Interviewer: The target is a tetratricopeptide repeat protein from Massilia: MALILDRQLDEAIFLECDAGATESDAGNFELAEKHYLKSWDMFPEPKFGWNSSQVRLYAISDFYLGWKKLEKALEWAMLVFKTELLEGDGTPQLKVGIIQFEMGNLDAAYAGFRDAFTISGKRTFQGFDKKYLNFYLAKAKEVK

The starting binder is a nanobody: EVQLVESGGGLVQAGGSLRLSCVASGITDGLRLMAWYRQPPGNERDWVATILEDITLYADSVKGRFTVSRDNAKNTLYLQMNSLEPEDTATYYCWDLSRKIWGQGTLVTVSS

A model of the two together, with the target as the first chain:
């Protein structure tokens, strides 16, 4: 069970993260990065144990992915594995797989997609570009 | 100038074990996102494992047999390879994803 972050602090972290999103939408990626990184620095220890830790890590990873800083996107997506993961939710594995795919690391992408599919099926891929599920299904057929 | 140097390769019998090292020199801010790749003779490089801190991801072909670890004080990445099979024969490379630097590789040959 995740710890409950102080409401006022959680709101301040959210607003800092939202400032990052605003700057990112305006194309000010380096300023956006400062906001996103500050939002993470605002978490008290244990940084990965809070009820909002995971969503902030995804936000930072998604920011780097949109900026095409794929290696940083992967770092932040992998840090999600330090949070309290929900049983039956393959989203952490899917996100790593997606970033690996965009990096051209297709074997690593396949492993992430396979794990995500095993944990929570094809519905894990809903809301993402169909190319990811299609790639997984095609490669899984070859491996058999 | 940052360099990665692998070592520990050699000839080993099927079922045996080896431990590879990847030493980073010229680093002031430590190792972050690292990977092991391998290139079988006449083939492309294949992903083996990725590590960030204590978080590890493995290719299916090595899962349960290989273990990645690191010694941050020595800026060294390790690959412990157990239950080796002839299919594991390859040149093994470490890859610093953040700095986009490859090592020069170390050859592992697994005889049947």
């Amino acid at each position: 069970m995740a710890l409950i972050l102080d409401r006022q602090l959680d709101e301040a972290i959210f607003l800092e993260c939202d400032a990052g999103a605003t700057e990112s939408d305006a194309g000010n990626f380096e300023l956006a990065e400062k906001h996103y990184l500050k939002s993470w620095d605002m978490f008290p220890e244990p940084k990965f144990g809070w009820n909002s830790s995971q969503v902030r890590l995804y936000a930072i990873s998604d920011f780097y992915l949109g900026w095409k800083k794929l290696e940083k996107a992967l770092e932040w997506a992998m840090l999600v594995f330090k949070t309290e993961l929900l049983e039956g939710d393959g989203t952490p594995q899917l996100k790593v797989g997606i970033i690996q795919f965009e990096m051209g690391n297709l074997d690593a992408a396949y492993a992430g997609f396979r794990d995500a599919f095993t944990i929570s099926g094809k519905r894990t891929f809903q809301g993402f570009d169909k190319k990811y599920l299609n790639f997984y299904l095609a490669k899984a057929k070859e491996v058999k | 100038e940052v360099q990665l140097v692998e070592s520990g390769g050699g000839l080993v019998q099927a079922g045996g074990s080896l431990r590879l090292s990847c030493v980073a020199s010229g680093i002031t801010d430590g190792l972050r996102l690292m990977a092991w790749y391998r290139q079988p003779p006449g083939n492309e490089r294949d992903w083996v494992a990725t590590i960030l801190e204590d978080i590890t991801l493995y290719a299916d072909s090595v899962k349960g047999r290989f273990t990645v670890s690191r010694d941050n004080a020595k800026n060294t990445l390790y690959l412990q390879m157990n239950s080796l099979e002839p299919e594991d024969t390859a040149t093994y490379y470490c890859w610093d994803l953040s700095r986009k630097i490859w090592g020069q590789g170390t050859l592992v040959t697994v005889s049947s």

How does it sit?

Designer: Every structure and outcome here is inferred by computation, not observed. Numbering runs sequentially along each chain. The nanobody covers a largely helical face, with CDR2 residues Thr50, Leu52, Ile55 and Leu57 around target Met78, and framework Trp47 against target Asp107, Ala108 and Ala111. Binder Arg32, Glu53, Asp60 and Lys100 form salt bridges with target Glu75, Lys82, Arg114 and Glu71, respectively.

Interviewer: What happens to affinity when Leu57Pro is introduced into the binder?

Designer: Predicted affinity falls sharply. Leucine rests against target Met78, whereas the variant has no reliable placement. Proline may distort the CDR2 backbone.

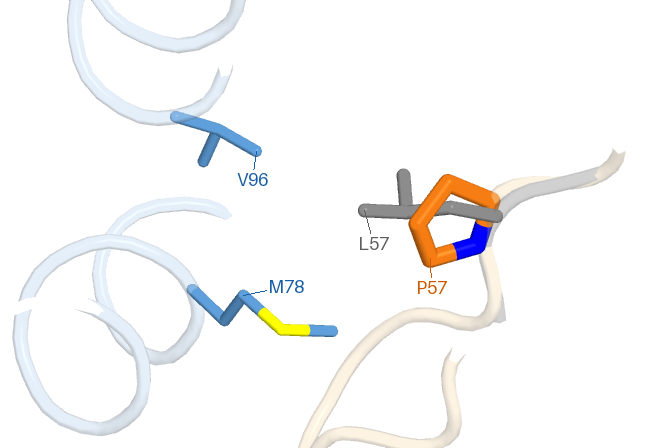
Leu57Pro overlaid on the earlier pose near Met78 and Val96, with the old side chain gray, the new one orange and target residues blue. Throughout, dashed lines are the polar contacts of just the one model drawn; the text counts only contacts that most of the models share.

Interviewer: So if I introduce Leu52Thr, does binding go down?

Designer: Yes, it is predicted to drop steeply. Leucine lies across target Glu75, Met78 and Leu79. With threonine no convincing pose emerges, perhaps because it is too short and polar to cover them.

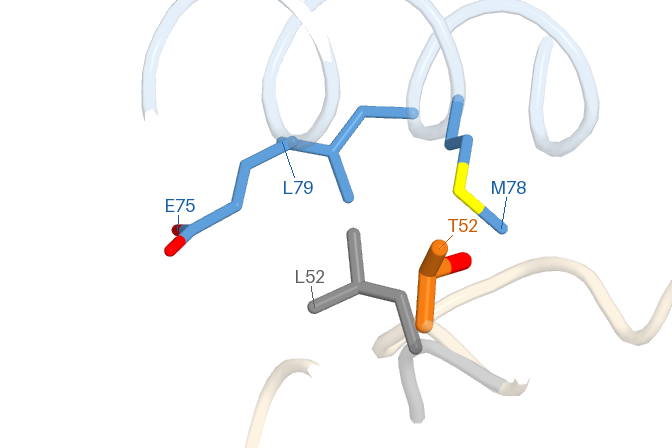
Leu52Thr overlaid on the earlier pose near target Glu75, Met78 and Leu79.

Interviewer: Can Leu52Phe be regarded as beneficial?

Designer: Yes, the predicted benefit is large, and this becomes the current lead. The ring meets the same target residues, probably covering them more fully. Binder Leu33 also reaches target Glu71 and binder Asp54 pairs with target Lys82, although binder Tyr37 loses its hydrogen bond to target Asn105.

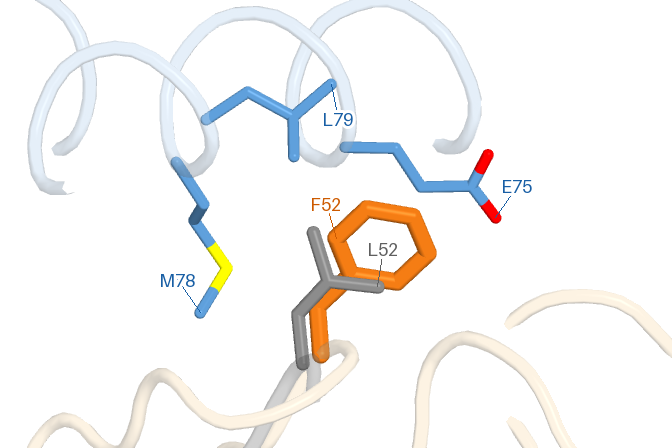
Leu52Phe beside target Glu75, Met78 and Leu79.

Interviewer: I'm worried Leu33Glu, Glu53Ser and Ser98Ala together might wreck binding. Should I be?

Designer: Yes, binding is predicted to worsen greatly, with no dependable pose. Leu33, in CDR1, touches target Glu71, Leu74 and Glu75, so glutamate there could be repelled. Ser53 cannot keep the salt bridge to target Lys82, while Ser98 had little contact to lose. Their effects cannot be separated.

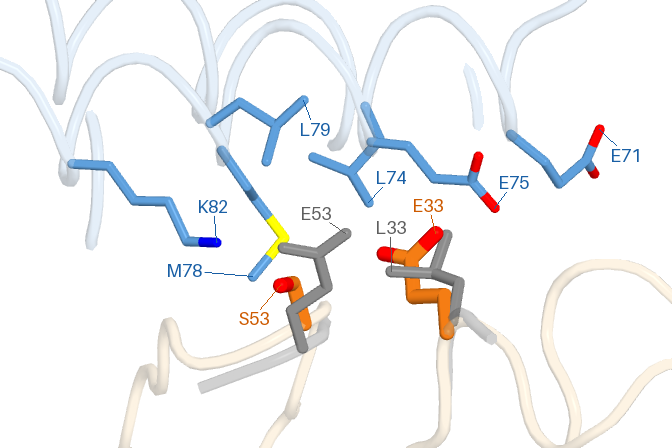
Leu33Glu and Glu53Ser overlaid on the earlier pose near target Glu71, Leu74, Glu75 and Lys82.

Interviewer: What happens to affinity with Phe52Val?

Designer: Computed affinity falls a long way. Valine keeps target Glu75 and Met78 but loses Leu79, as does binder Ile55, though binder Glu53 now touches it. Being hydrophobic seems insufficient here without reach.

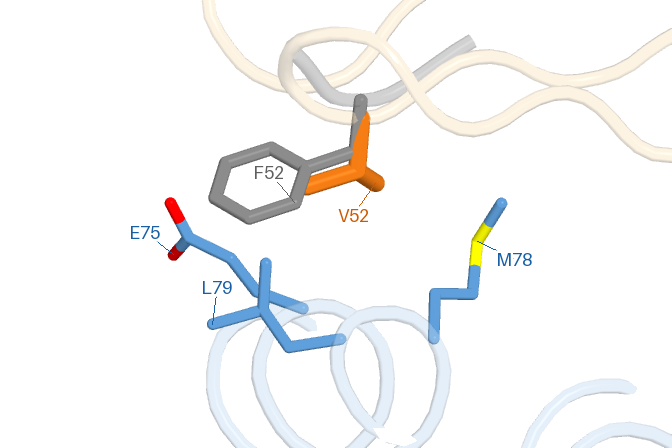
Phe52Val beside target Glu75, Met78 and Leu79.

Interviewer: If I introduce Leu33Ile, Ile51Asn and Ile55Thr, does binding go down?

Designer: Yes, the predicted drop is large. Ile33 misses target Glu71, and Thr55 retains Phe81 but gives up Met78, Leu79 and Lys82. Position 51 only grazes target Met78 either way. Thinner packing is plausible, but no single substitution can be blamed.

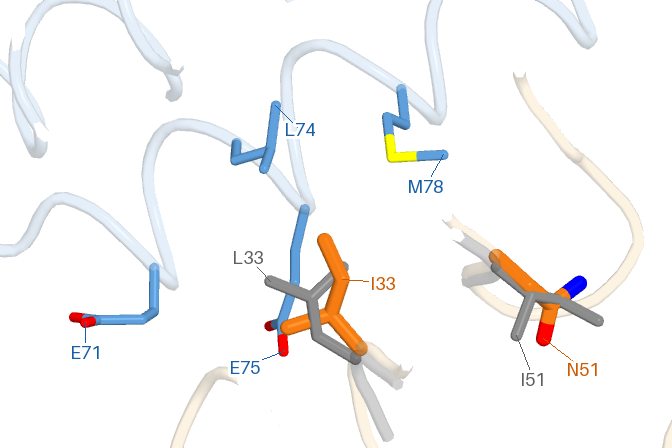
Leu33Ile and Ile51Asn near target Glu71, Leu74, Glu75 and Met78.

Interviewer: Is Ile55Val beneficial for engaging the target?

Designer: Yes, it is predicted to help, and it joins Phe52 in the current lead. Valine keeps target Met78, Phe81 and Lys82 while releasing Leu79. The smaller side chain may fit more comfortably, but the contacts alone don't explain the gain.

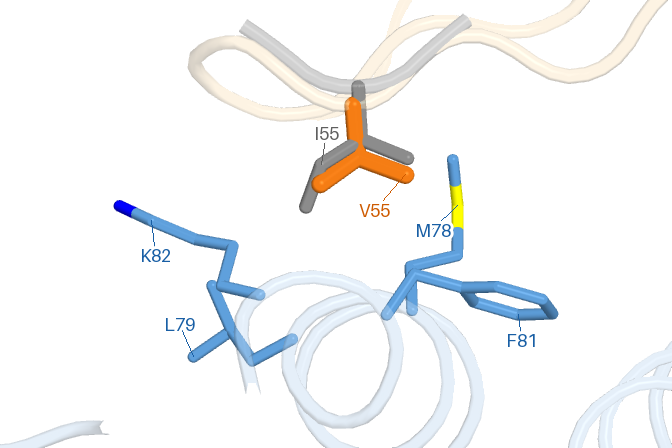
Ile55Val beside target Met78, Leu79, Phe81 and Lys82.

Interviewer: Should I worry about Phe52Lys?

Designer: Yes, binding is predicted to be much worse. Lysine touches the same target residues and even adds a salt bridge to Glu75, but binder Leu57 loses target Phe81 and Val96. The bridge probably cannot repay the cost of placing a charge against Met78 and Leu79.

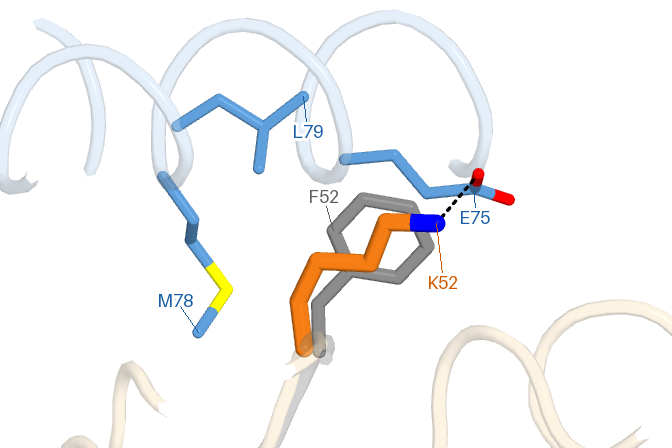
Phe52Lys beside target Glu75, Met78 and Leu79.

Interviewer: What does Leu57Ile do to affinity?

Designer: Predicted affinity falls. In the current lead, leucine reaches target Met78, Phe81 and Val96, while isoleucine meets only Met78. Branching nearer the backbone seems to fit this spot less well.

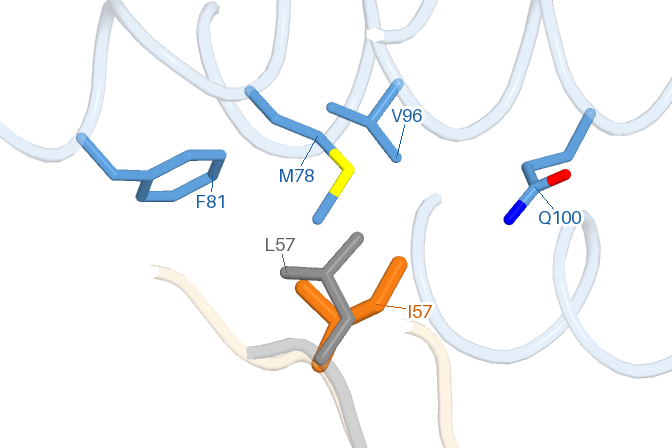
Leu57Ile near target Met78, Phe81, Val96 and Gln100.

Interviewer: If I combine Arg32Lys, Leu57Gln and Leu97Glu, does binding go down?

Designer: No, it is predicted to go up, and all three enter the current lead. Gln57 trades hydrophobic contacts for hydrogen bonds to target Gln100 and the Ala108 backbone. Lys32 gives up the salt bridge to target Glu75, which binder Ser98 now hydrogen-bonds. In CDR3, Glu97 settles against target Met103, which leucine only brushed, despite the like charge of target Glu71. This step cannot apportion the credit.

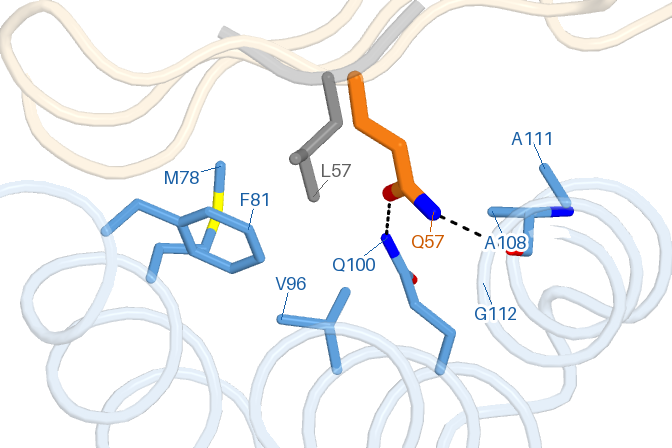
Leu57Gln near target Met78, Phe81, Val96, Gln100 and Ala108.

Interviewer: Can Val55Ile, Gln57Tyr and Tyr58Lys together be considered beneficial?

Designer: No, they are predicted to be detrimental. Ile55 regains target Leu79. Tyr57 exchanges glutamine's hydrogen bonds for packing and backbone hydrogen bonds at target Ala111 and Gly112, while position 58 stays marginal. The contacts give no clear cause, though isoleucine at 55 has already fared worse than valine.

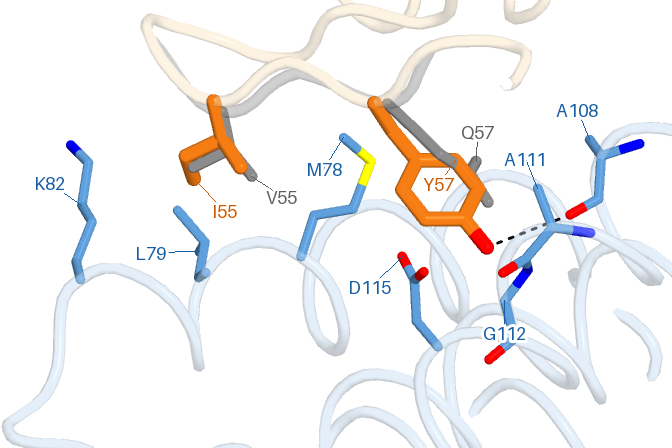
Gln57Tyr and Val55Ile near target Met78, Leu79, Lys82, Ala111 and Gly112.

Interviewer: Might Thr50Asn wreck binding?

Designer: Yes, binding is predicted to suffer badly. Threonine sits against target Met78, whereas asparagine only skims Met78, Gln100 and Ala108. Losing threonine's methyl group may leave the methionine poorly covered.

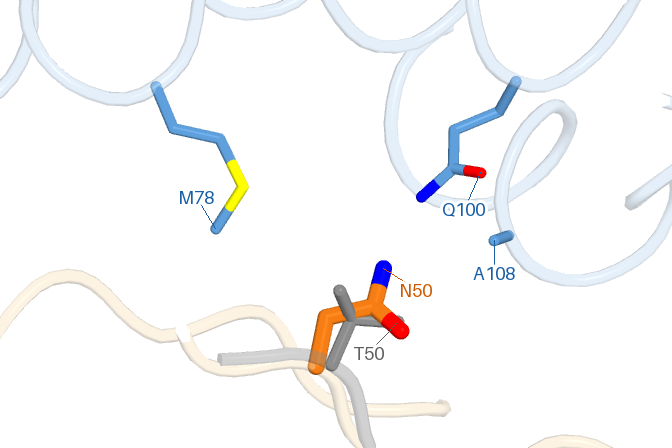
Thr50Asn near target Met78, Gln100 and Ala108.

Interviewer: What happens to affinity with Val55Ile, Glu97Phe and Lys100Phe?

Designer: Modelled affinity falls sharply. Ile55 keeps valine's partners and Phe97 still meets target Met103, but Phe100 finds no lasting contact in place of the salt bridge to target Glu71. Binder Asp54 and Ser98 also lose their links to target Lys82 and Glu75. These polar losses may matter, though no substitution is isolated.

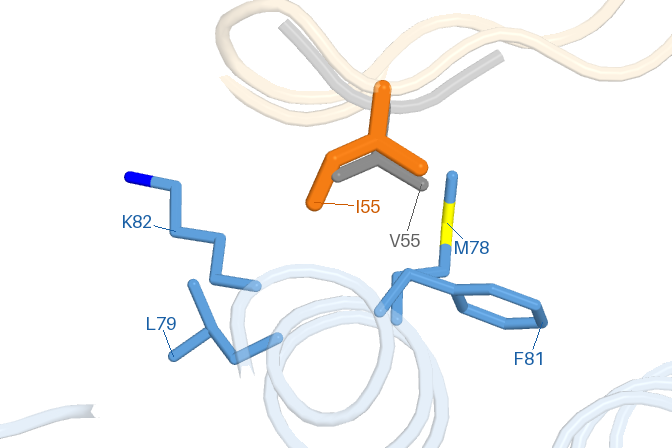
Val55Ile beside target Met78, Leu79, Phe81 and Lys82.

Interviewer: If I introduce Leu33Phe, Gln57Ile and Glu97Leu, does binding go down?

Designer: Yes, it is expected to drop heavily. Phe33 shifts from target Glu71 to Glu75 while keeping Leu74. Ile57 swaps hydrogen bonds for contact with target Met78 and Phe81, and Leu97 loosens on target Met103. Binder Glu53 also loses target Lys82, and binder Val55 loses Met78, so the damage may be shared.

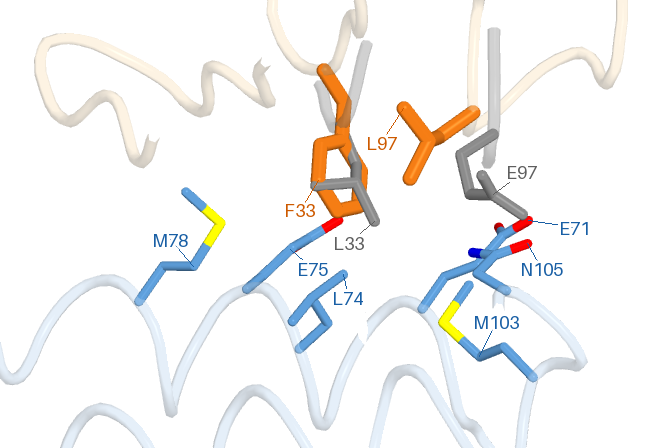
Leu33Phe and Glu97Leu near target Glu71, Leu74, Glu75 and Met103.

Interviewer: Can Glu53Pro be regarded as beneficial?

Designer: No, it is predicted to be detrimental. This CDR2 position trades its salt bridge with target Lys82 for contact with Leu79. The charge pair seems worth more, though proline may also constrain the loop.

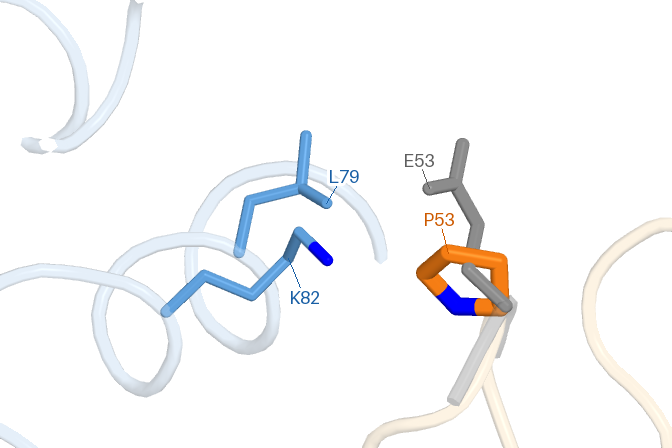
Glu53Pro near target Leu79 and Lys82.

Interviewer: I'm worried Gln57Leu might hurt binding. Should I be?

Designer: No, predicted binding is about the same, and the current lead keeps glutamine. Leucine gives up the hydrogen bonds to target Gln100 and Ala108 but recovers Met78, Phe81 and Val96. Either arrangement seems to serve, which suggests the earlier gain owes more to Arg32Lys, Leu97Glu or both.

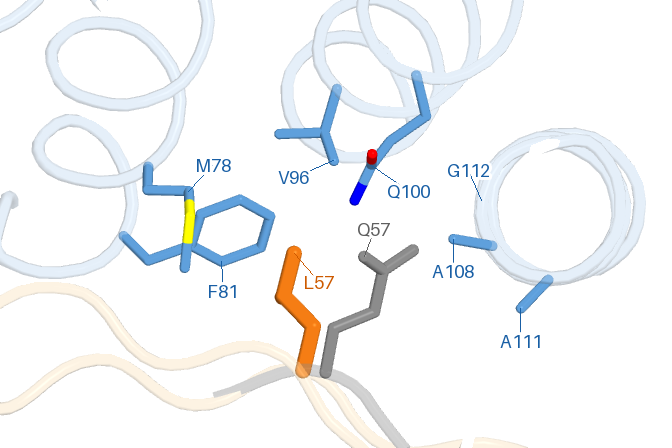
Gln57Leu near target Met78, Phe81, Val96, Gln100 and Ala108.

Interviewer: What happens to affinity with Leu33Lys?

Designer: Predicted affinity plunges, and the variant cannot be placed reliably. Leucine nestles against target Glu71 and Leu74. Although the nearby glutamates might seem to invite lysine, this spot apparently needs nonpolar packing.

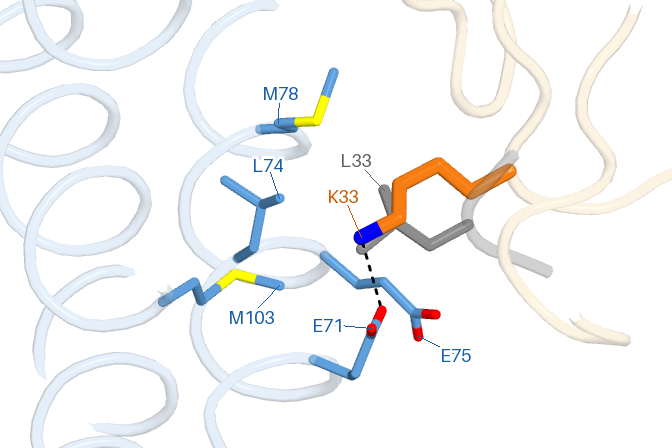
Leu33Lys overlaid on the earlier pose near target Glu71, Leu74 and Glu75.

Interviewer: If I introduce Lys32Glu, Ile51Leu and Asp54Lys, does binding go down?

Designer: Yes, it is predicted to drop. Glu32 brings a like charge close to target Glu75, and Lys54 forfeits the salt bridge with target Lys82. Position 51 still hardly meets target Met78. The charge reversals are the likelier causes, but neither is tested alone.

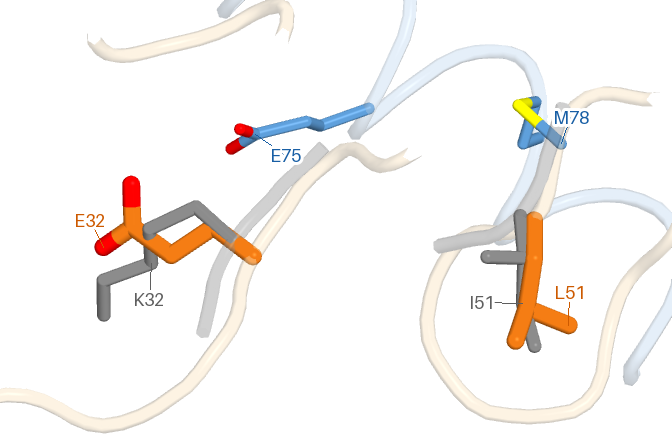
Lys32Glu and Ile51Leu near target Glu75 and Met78.

Interviewer: Which design comes out best overall?

Designer: The one carrying Arg32Lys, Leu52Phe, Ile55Val, Leu57Gln and Leu97Glu. It is predicted to bind far better than the start, with a confidently modelled interface.

Its sequence is: EVQLVESGGGLVQAGGSLRLSCVASGITDGLKLMAWYRQPPGNERDWVATIFEDVTQYADSVKGRFTVSRDNAKNTLYLQMNSLEPEDTATYYCWDESRKIWGQGTLVTVSS

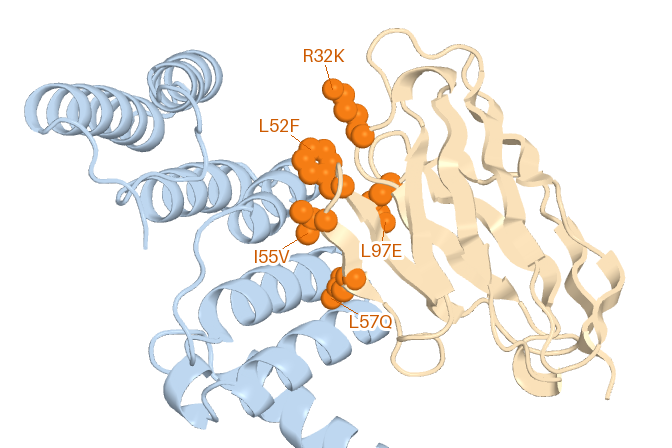
The whole final complex, with the target pale blue, the binder pale orange and side chains that differ from the start as orange spheres.

Interviewer: What does this target want from a binder?

Designer: The predictions favor well-fitted nonpolar cover over target Met78 and its neighbors Leu74, Leu79 and Phe81. On the binder, that means a large hydrophobic side chain at 52, with phenylalanine best of those tried, plus compact valine at 55, threonine at 50 and leucine at 33. Position 57 takes either glutamine for hydrogen bonding or leucine for packing.

Around that core, they favor keeping binder Glu53 and, on less direct evidence, Asp54 facing target Lys82, and binder Lys100 facing target Glu71. Lys32 and Glu97 are supported only as a pair. Binder Trp47 and Asp60 keep their contacts, but neither is varied.

They argue against short side chains at 52, lysine at 33 or 52, asparagine at 50, isoleucine at 57, and proline at 53 or 57. A nearby opposite charge is not reason enough to replace a well-packed hydrophobic residue.